# Varying a nanobody against dolichyl-phosphate beta-glucosyltransferase

The target, dolichyl-phosphate beta-glucosyltransferase from Candidatus Moranbacteria: MTSSKIPIQNSMSESKLYLSIVIPAYNEGGRKGKEFRKNLGDIVKYLDKKEISYEVVVVSDGSKDNTVDVAREFSKVIKKLIVIDRKVNRGKWYSVREGYLKARGQFRLLTDADGATSITNMEGFWPLMKKGEDIIIGSRDLKEARILKHQPKWKEFLGNAGNILIQFLVGLRGIEDTQCGFKVLSEKAVREIVSQLKVDRWGGDFEMLALARKMGYKINEVPVVWVDAGQSLVGVSGLGGYGSTLKELLQVKWRMISGQYKY

The starting nanobody: EVQLVESGGGLVQPGRSLTLSCAASGFSGDIFYMTWYRQAPGKQRELVAFIHFEPTIYADSVKGRFTISRDNAKNSIYLQMNSLRPEDTALYYCAAGENSPTDSSKIIRYWGQGTQVTVSS

A model of the two together, with the target as the first chain:
Amino acid sequence: MTSSKIPIQNSMSESKLYLSIVIPAYNEGGRKGKEFRKNLGDIVKYLDKKEISYEVVVVSDGSKDNTVDVAREFSKVIKKLIVIDRKVNRGKWYSVREGYLKARGQFRLLTDADGATSITNMEGFWPLMKKGEDIIIGSRDLKEARILKHQPKWKEFLGNAGNILIQFLVGLRGIEDTQCGFKVLSEKAVREIVSQLKVDRWGGDFEMLALARKMGYKINEVPVVWVDAGQSLVGVSGLGGYGSTLKELLQVKWRMISGQYKY
Amino acid sequence: EVQLVESGGGLVQPGRSLTLSCAASGFSGDIFYMTWYRQAPGKQRELVAFIHFEPTIYADSVKGRFTISRDNAKNSIYLQMNSLRPEDTALYYCAAGENSPTDSSKIIRYWGQGTQVTVSS
């Protein structure tokens, strides 16, 4: 009996795929499907002009609408499209891990389904990728974008306080924006860091970055343009979001001091 | 040497249109974003319109009347100003930002000299 298992792709010797676009998605269809389609189209338009080999990995986190159907519409224009249609919602960072680990690119970009951080933000990332940097993260602290921000002052203050708390508890001093959904990791960084992540829902950004720093990785921050029509301030609505994030932050801290990660 | 040159300003009657242009040269790489600012006499400089490659953002006072556009091949931006009002009278500045080659977390900003727009009946 011959094995039918698909060989596990390794990072270097087999792949000529340069970039994987990893997109976690939950209920991005329906009325939001217009934005999701536009983002996928913009990604194709932008990357085709770069003349690089790329794939797109969409991870549906138990979506109840036509999210998967929207993604699959692009099989005709995206040469390498992977759609992971998981039927059970397990959390954003469960999906991020799933996508990063399934991806086969030399570099793997995490980006959100709604296009709030346009693929054109890669213009600030290419030079660092060409230098061989392993971890490059977007930062939404661009001054011009902050001037036009519609967020209430108290939410802005609490967000800054949250960053200070993260820096204190998990050792991420000097990182201005840990939670921007536009991040590139090298295949090596994915293999060494993402394979060990345990946070499933909201705090995966700081788990990943905290582990990366403990392992001696350089974390490069790059300004990104983030465009929100004033409606999608996900993760900053209400005190319940802060409580859940704090719980995950404390779990990460405990796992670090109890030796549950490999450095 | 980085240069930003604005053009297209002038005197126009209320309700008319005007197109401003800004040409950028001397940048070592792609310009990350471009903006239009304006400063009326005795007022602080205010952001009018912002463009990153394709995404655009406008000040509330000009939404629906002004349109920013960008020609990446020429490193130029344009501001189409329709339905002009006397309160649009100002010195209009072009600005551009590029990623710093020495600190990936920084944007270096450059300013033009400005072009005057006067809306008078």

Numbering runs sequentially along each chain rather than by an antibody scheme, and residues belong to the nanobody unless marked as the target's. All structures and binding outcomes were computed, not measured.

The site combined target helices bearing Thr120, Glu123, Glu144 and Leu148 with a strand around Glu221 and Pro223 and a loop carrying Val225. The nanobody met it with all three CDR loops and framework residue Leu47.

## Trial 1: Phe32 to Tyr

Changing Phe32 to Tyr in CDR1 was predicted to stabilize the complex. Phenylalanine had rested against target Pro223. Tyrosine kept that contact, reached target Gly124 and hydrogen-bonded to the proline's backbone. The hydroxyl may have helped in this setting, although Leu47 and Glu54 also gained packing. This variant became the current lead.

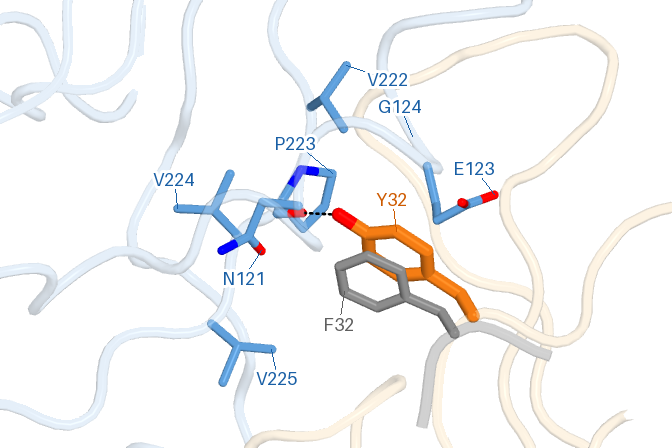
Phe32 (gray) to Tyr (orange), with target residues including Gly124 and Pro223 in blue. In every panel, a dashed line is a polar contact in that particular model; the description keeps to bonds found in a majority of the models.

## Trial 2: Ser105 to Ile

Ser105 to Ile in CDR3 was strongly disfavored by the calculation. Serine had lain against target Glu221, the two backbones joined by a hydrogen bond. The variant had no reliable pose, perhaps because a bulky, branched side chain hindered that close approach.

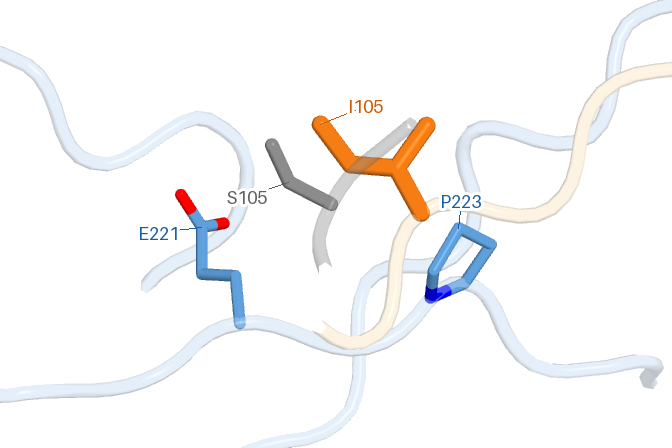
Ser105 to Ile, overlaid on the earlier pose beside target Glu221 and Pro223.

## Trial 3: Thr35 to Pro

With Thr35 changed to Pro at the end of CDR1, the modelled interface deteriorated sharply. Threonine had touched target Glu144, and the variant could not be placed with confidence. Proline restricts the backbone and lacks an amide hydrogen, so it may have disturbed the nanobody's own fold.

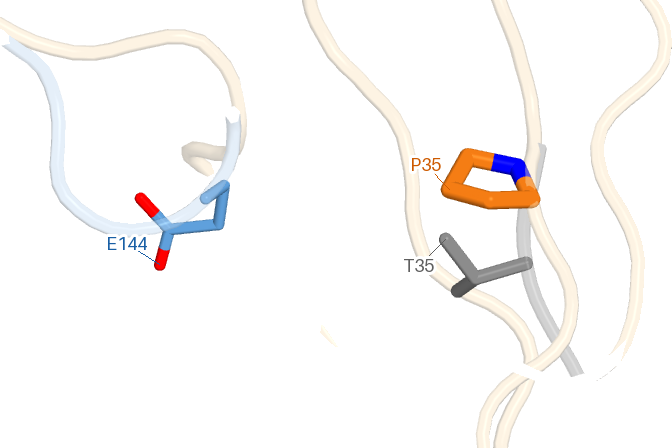
Thr35 to Pro beside target Glu144.

## Trial 4: Asn99 to Asp

Asn99 to Asp in CDR3 was predicted to diminish binding greatly. Asparagine had only grazed target Gly124, Val222 and Pro223, yet no convincing complex emerged. Those faint contacts explain little, though a new charge may have been costly near such nonpolar residues.

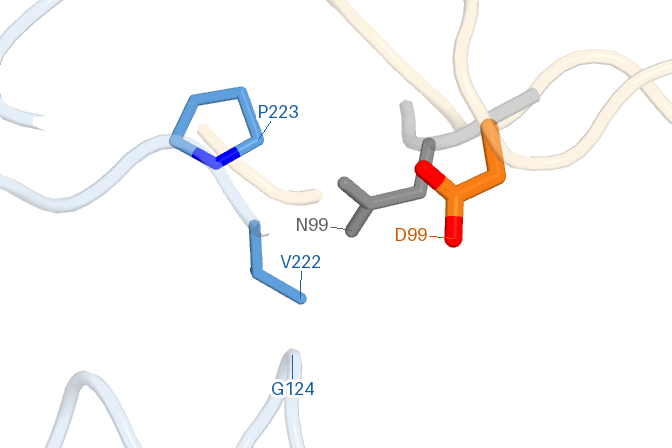
Asn99 to Asp, laid onto the earlier pose near target Gly124, Val222 and Pro223.

## Trial 5: Pro55 to Leu and Arg109 to Tyr

Together, Pro55 to Leu in CDR2 and Arg109 to Tyr in CDR3 were predicted to destabilize the complex severely. Proline had made only glancing contact around target Thr120 and Val225, whereas arginine had formed a salt bridge with target Glu144. Losing that charge pair could explain the uncertain pose, but neither change was tested alone.

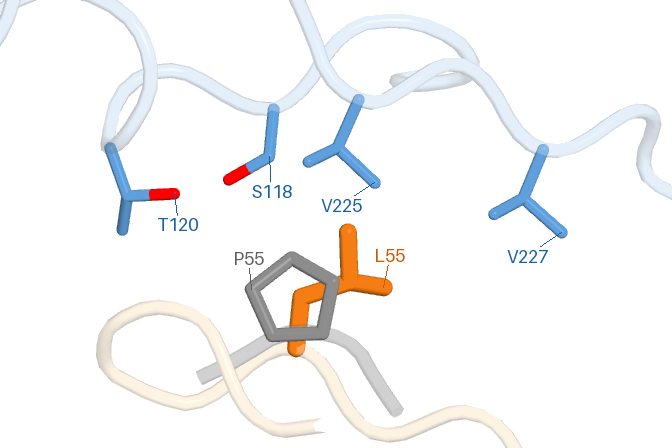
Pro55 to Leu near target Ser118, Thr120, Val225 and Val227.

## Trial 6: Phe50 to Ile and Ser104 to Arg

The calculation heavily disfavored Phe50 to Ile in CDR2 combined with Ser104 to Arg in CDR3. The ring had covered target Glu144 and Val225, while serine had touched target Leu128 and hydrogen-bonded to the backbone of target Glu221. No dependable pose remained, possibly through lost packing at one position, crowding at the other, or both.

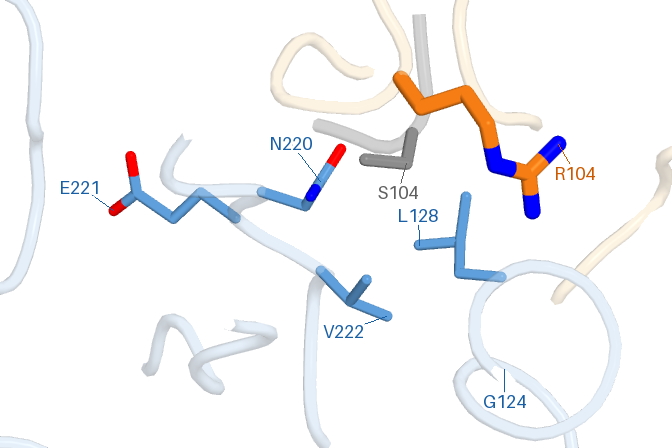
Ser104 to Arg near target Leu128 and Glu221.

## Trial 7: Ser105 to Leu

Ser105 to Leu was predicted to diminish binding sharply. Where serine had paired with the backbone of target Glu221, leucine left the binding geometry unresolved. Since leucine branches farther from the backbone than isoleucine, bulk seemed a likelier problem than the position of the branch.

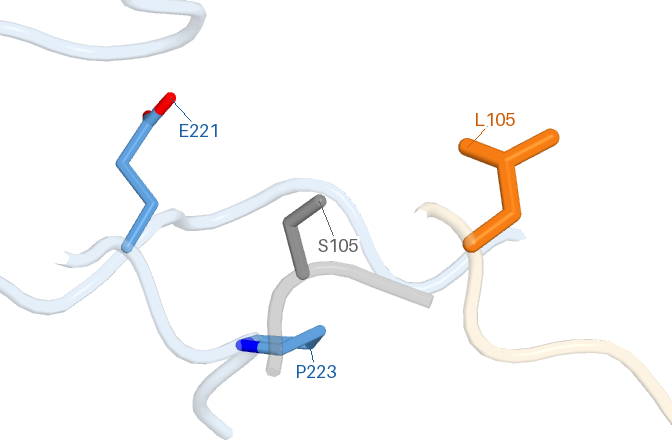
Ser105 to Leu, superimposed on the earlier pose by target Glu221 and Pro223.

## Trial 8: Phe53 to Thr

The modelled interface deteriorated greatly when Phe53 in CDR2 became Thr. Phenylalanine had leaned on target Thr120 and Glu123, and the variant found no trustworthy placement. A short, polar side chain probably could not cover the surface spanned by the ring.

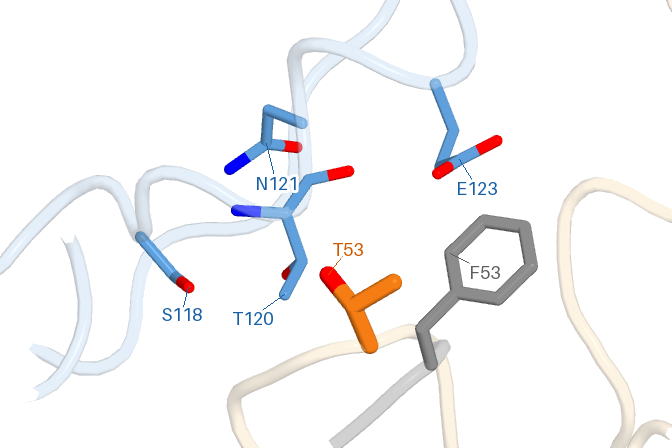
Phe53 to Thr, overlaid on the earlier pose near target Thr120 and Glu123.

## Trial 9: Phe53 to Tyr and Glu54 to Asp

Phe53 to Tyr with Glu54 to Asp, both in CDR2, left predicted binding about the same. Tyrosine preserved the ring's packing against target Thr120 and Glu123. Glutamate had touched target Thr120 but sat near the like-charged target Asp42, while the shorter aspartate made no lasting contact. Tyr32 also gained contacts with target Asn121 and Glu123. Gains and losses may have cancelled, and the current lead still carried only Phe32 to Tyr.

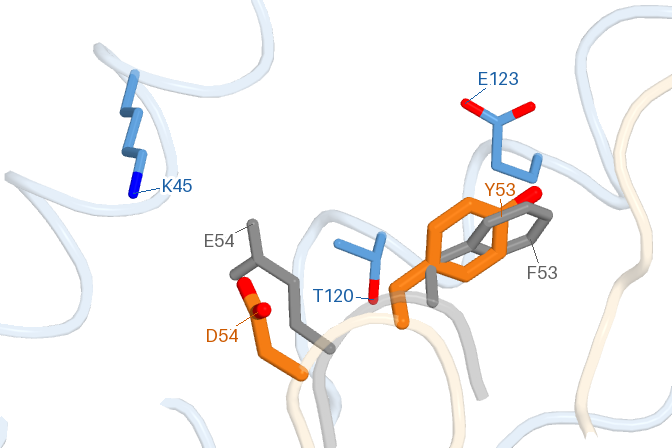
Phe53 to Tyr and Glu54 to Asp with target Lys45, Thr120 and Glu123.

## Trial 10: Asp30 to Pro and Ile57 to Leu

Asp30 to Pro in CDR1 and Ile57 to Leu in CDR2 were together predicted to boost binding. Aspartate had held a negative charge near target Glu123, and proline removed it without making a steady contact. Leucine met target Ala145, Leu148 and Lys149, just as isoleucine had. Relief of repulsion is a plausible reason, but a better fit by leucine cannot be excluded. Both changes entered the current lead.

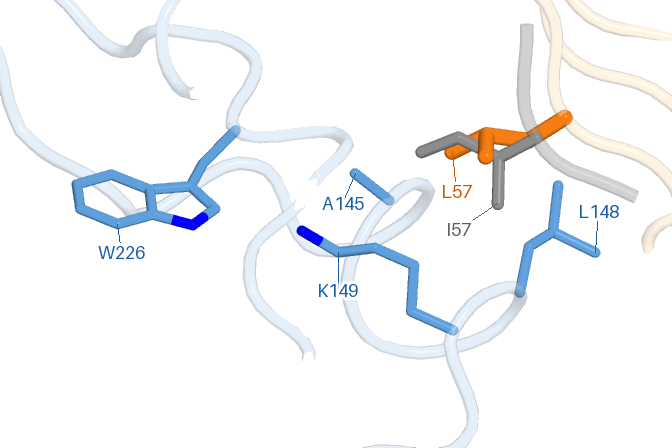
Ile57 to Leu beside target Ala145, Leu148 and Lys149.

## Trial 11: Tyr58 to His and Ser105 to Gly

Pairing Tyr58 to His in CDR2 with Ser105 to Gly was disfavored by the calculation. Histidine, like tyrosine, merely brushed target Leu148. Glycine retained the backbone hydrogen bond to target Glu221 but lost serine's packing there. That loss or added loop flexibility may have outweighed a new hydrogen bond from Tyr32 to target Asn121, though histidine could also have contributed.

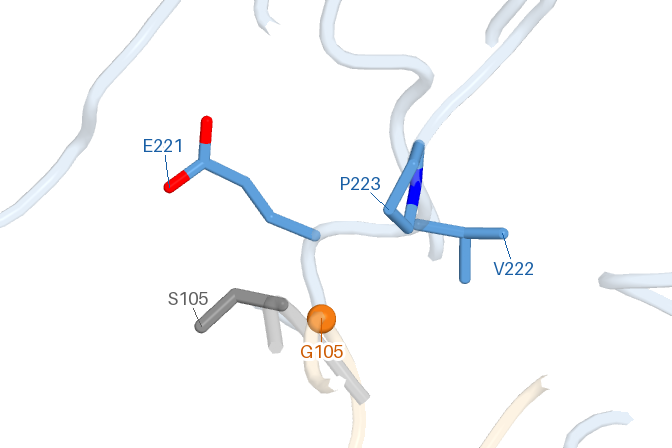
Ser105 to Gly alongside target Glu221, Val222 and Pro223.

## Trial 12: Phe53 to His and Ser104 to Lys

Phe53 to His plus Ser104 to Lys was predicted to destabilize the complex greatly. Phenylalanine had contacted target Glu123, and serine had fitted against target Leu128 and the backbone of target Glu221. The new pose was too uncertain to interpret. As with arginine, a long, positive side chain may not have suited position 104, but each came with a second change.

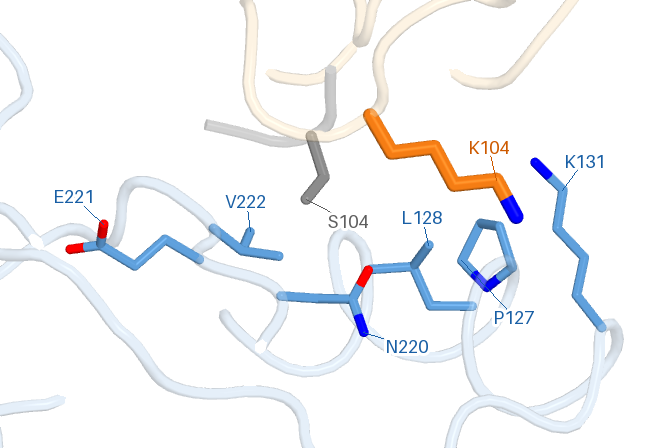
Ser104 to Lys, laid onto the earlier pose near target Leu128, Lys131 and Glu221.

## Trial 13: His52 to Arg and Phe53 to Asn

With His52 to Arg and Phe53 to Asn in CDR2, the modelled interface deteriorated severely. Histidine had hydrogen-bonded to both the side chain and backbone of target Thr120 and rested on target Val225, while phenylalanine met target Glu123. Replacing these neighboring rings probably disrupted a close fit, and no credible pose was found.

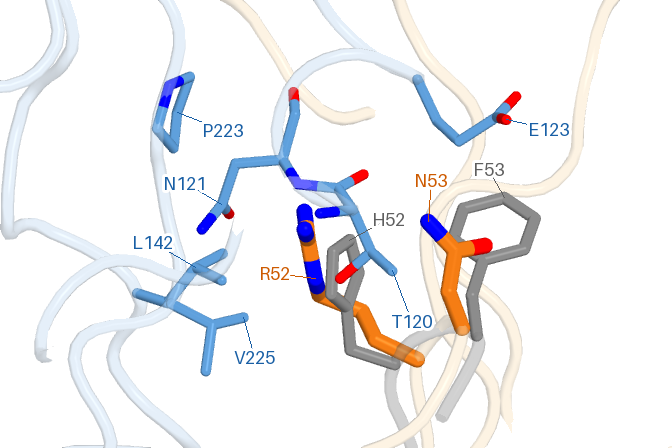
His52 to Arg and Phe53 to Asn, overlaid on the earlier pose near target Thr120, Glu123 and Val225.

## Trial 14: His52 to Asp

On its own, His52 to Asp was strongly disfavored by the calculation. The variant could not be positioned reliably. Aspartate probably failed to reproduce histidine's hydrogen bonding to target Thr120 and would have brought a charge toward the nonpolar target Val225.

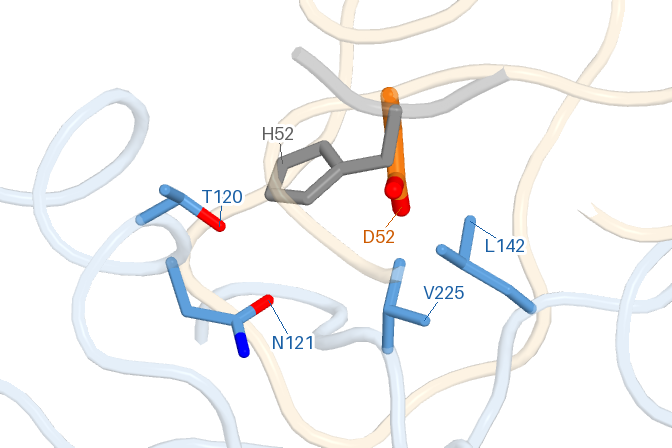
His52 to Asp, superimposed on the earlier pose beside target Thr120 and Val225.

## Trial 15: Pro55 to Ile

The modelled interface improved with Pro55 to Ile. Proline had scarcely reached target Ser118, Thr120 and Val227, whereas isoleucine settled against target Val225, a hydrophobic pairing that may explain the gain. Elsewhere, Phe53 reached target Tyr46 and Tyr32 hydrogen-bonded to target Asn121, while Tyr32 and Ser105 lost some packing. The result also cast more suspicion on Arg109 to Tyr in trial 5, although leucine and isoleucine need not behave alike. Ile55 joined the current lead.

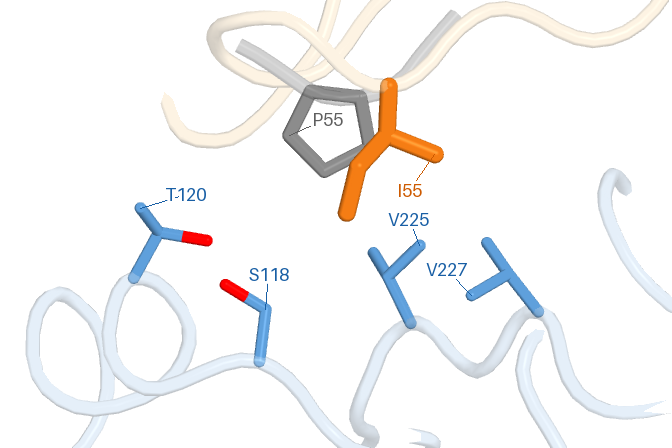
Pro55 to Ile among target Ser118, Thr120, Val225 and Val227.

## Trial 16: Tyr32 to Phe

Returning Tyr32 to Phe made little difference to predicted binding. The hydrogen bonds to target Asn121 and the backbone of target Pro223 disappeared, but the ring stayed against target Glu123 and reached target Val225. Glu54 also no longer sat close to target Asp42. These shifts may have compensated, suggesting that the hydroxyl's value depended on its surroundings. The current lead kept tyrosine.

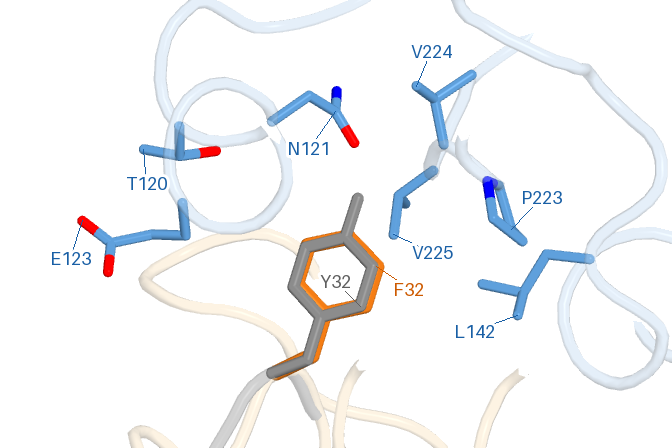
Tyr32 to Phe near target Asn121, Glu123, Pro223 and Val225.

## The resulting design

The best design was that of trial 15, carrying Asp30 to Pro, Phe32 to Tyr, Pro55 to Ile and Ile57 to Leu. The calculation favored it greatly over the start, and its interface was predicted with confidence.

Its sequence: EVQLVESGGGLVQPGRSLTLSCAASGFSGPIYYMTWYRQAPGKQRELVAFIHFEITLYADSVKGRFTISRDNAKNSIYLQMNSLRPEDTALYYCAAGENSPTDSSKIIRYWGQGTQVTVSS

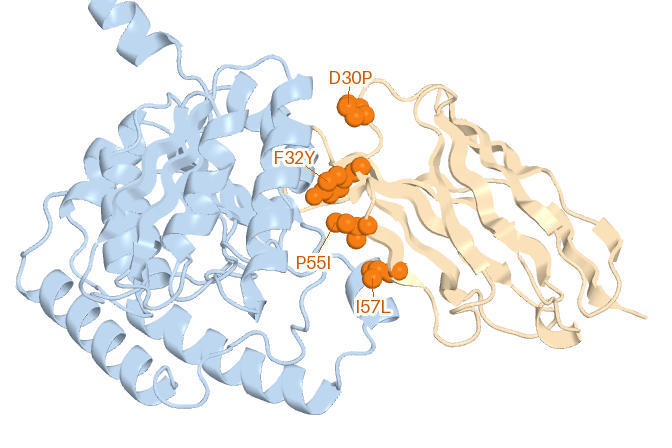
The whole final complex, with the target pale blue, the nanobody pale orange and side chains that differ from the start as orange spheres.

## What this target wants from a binder

The predictions favor rings and hydrophobic side chains around target Thr120, Glu123 and Val225: Tyr or Phe at 32, a hydrogen-bonding His at 52, Phe or possibly Tyr at 53, and Ile at 55. Leu47 and Leu57 extended the modelled packing to target Leu148, while Tyr33, Phe50 and the positive Arg109 surrounded target Glu144, though their individual contributions were not isolated.

Beside target Glu221, the predictions favor serines at 104 and 105, small enough to let CDR3 hydrogen-bond to the target's backbone. They argue against bulk at 105, Pro at 35, Thr at 53 and Asp at 52 or 99. Paired changes suggest, less firmly, avoiding long, positive side chains at 104, the loss of Arg109, and a negative charge at 30 facing target Glu123.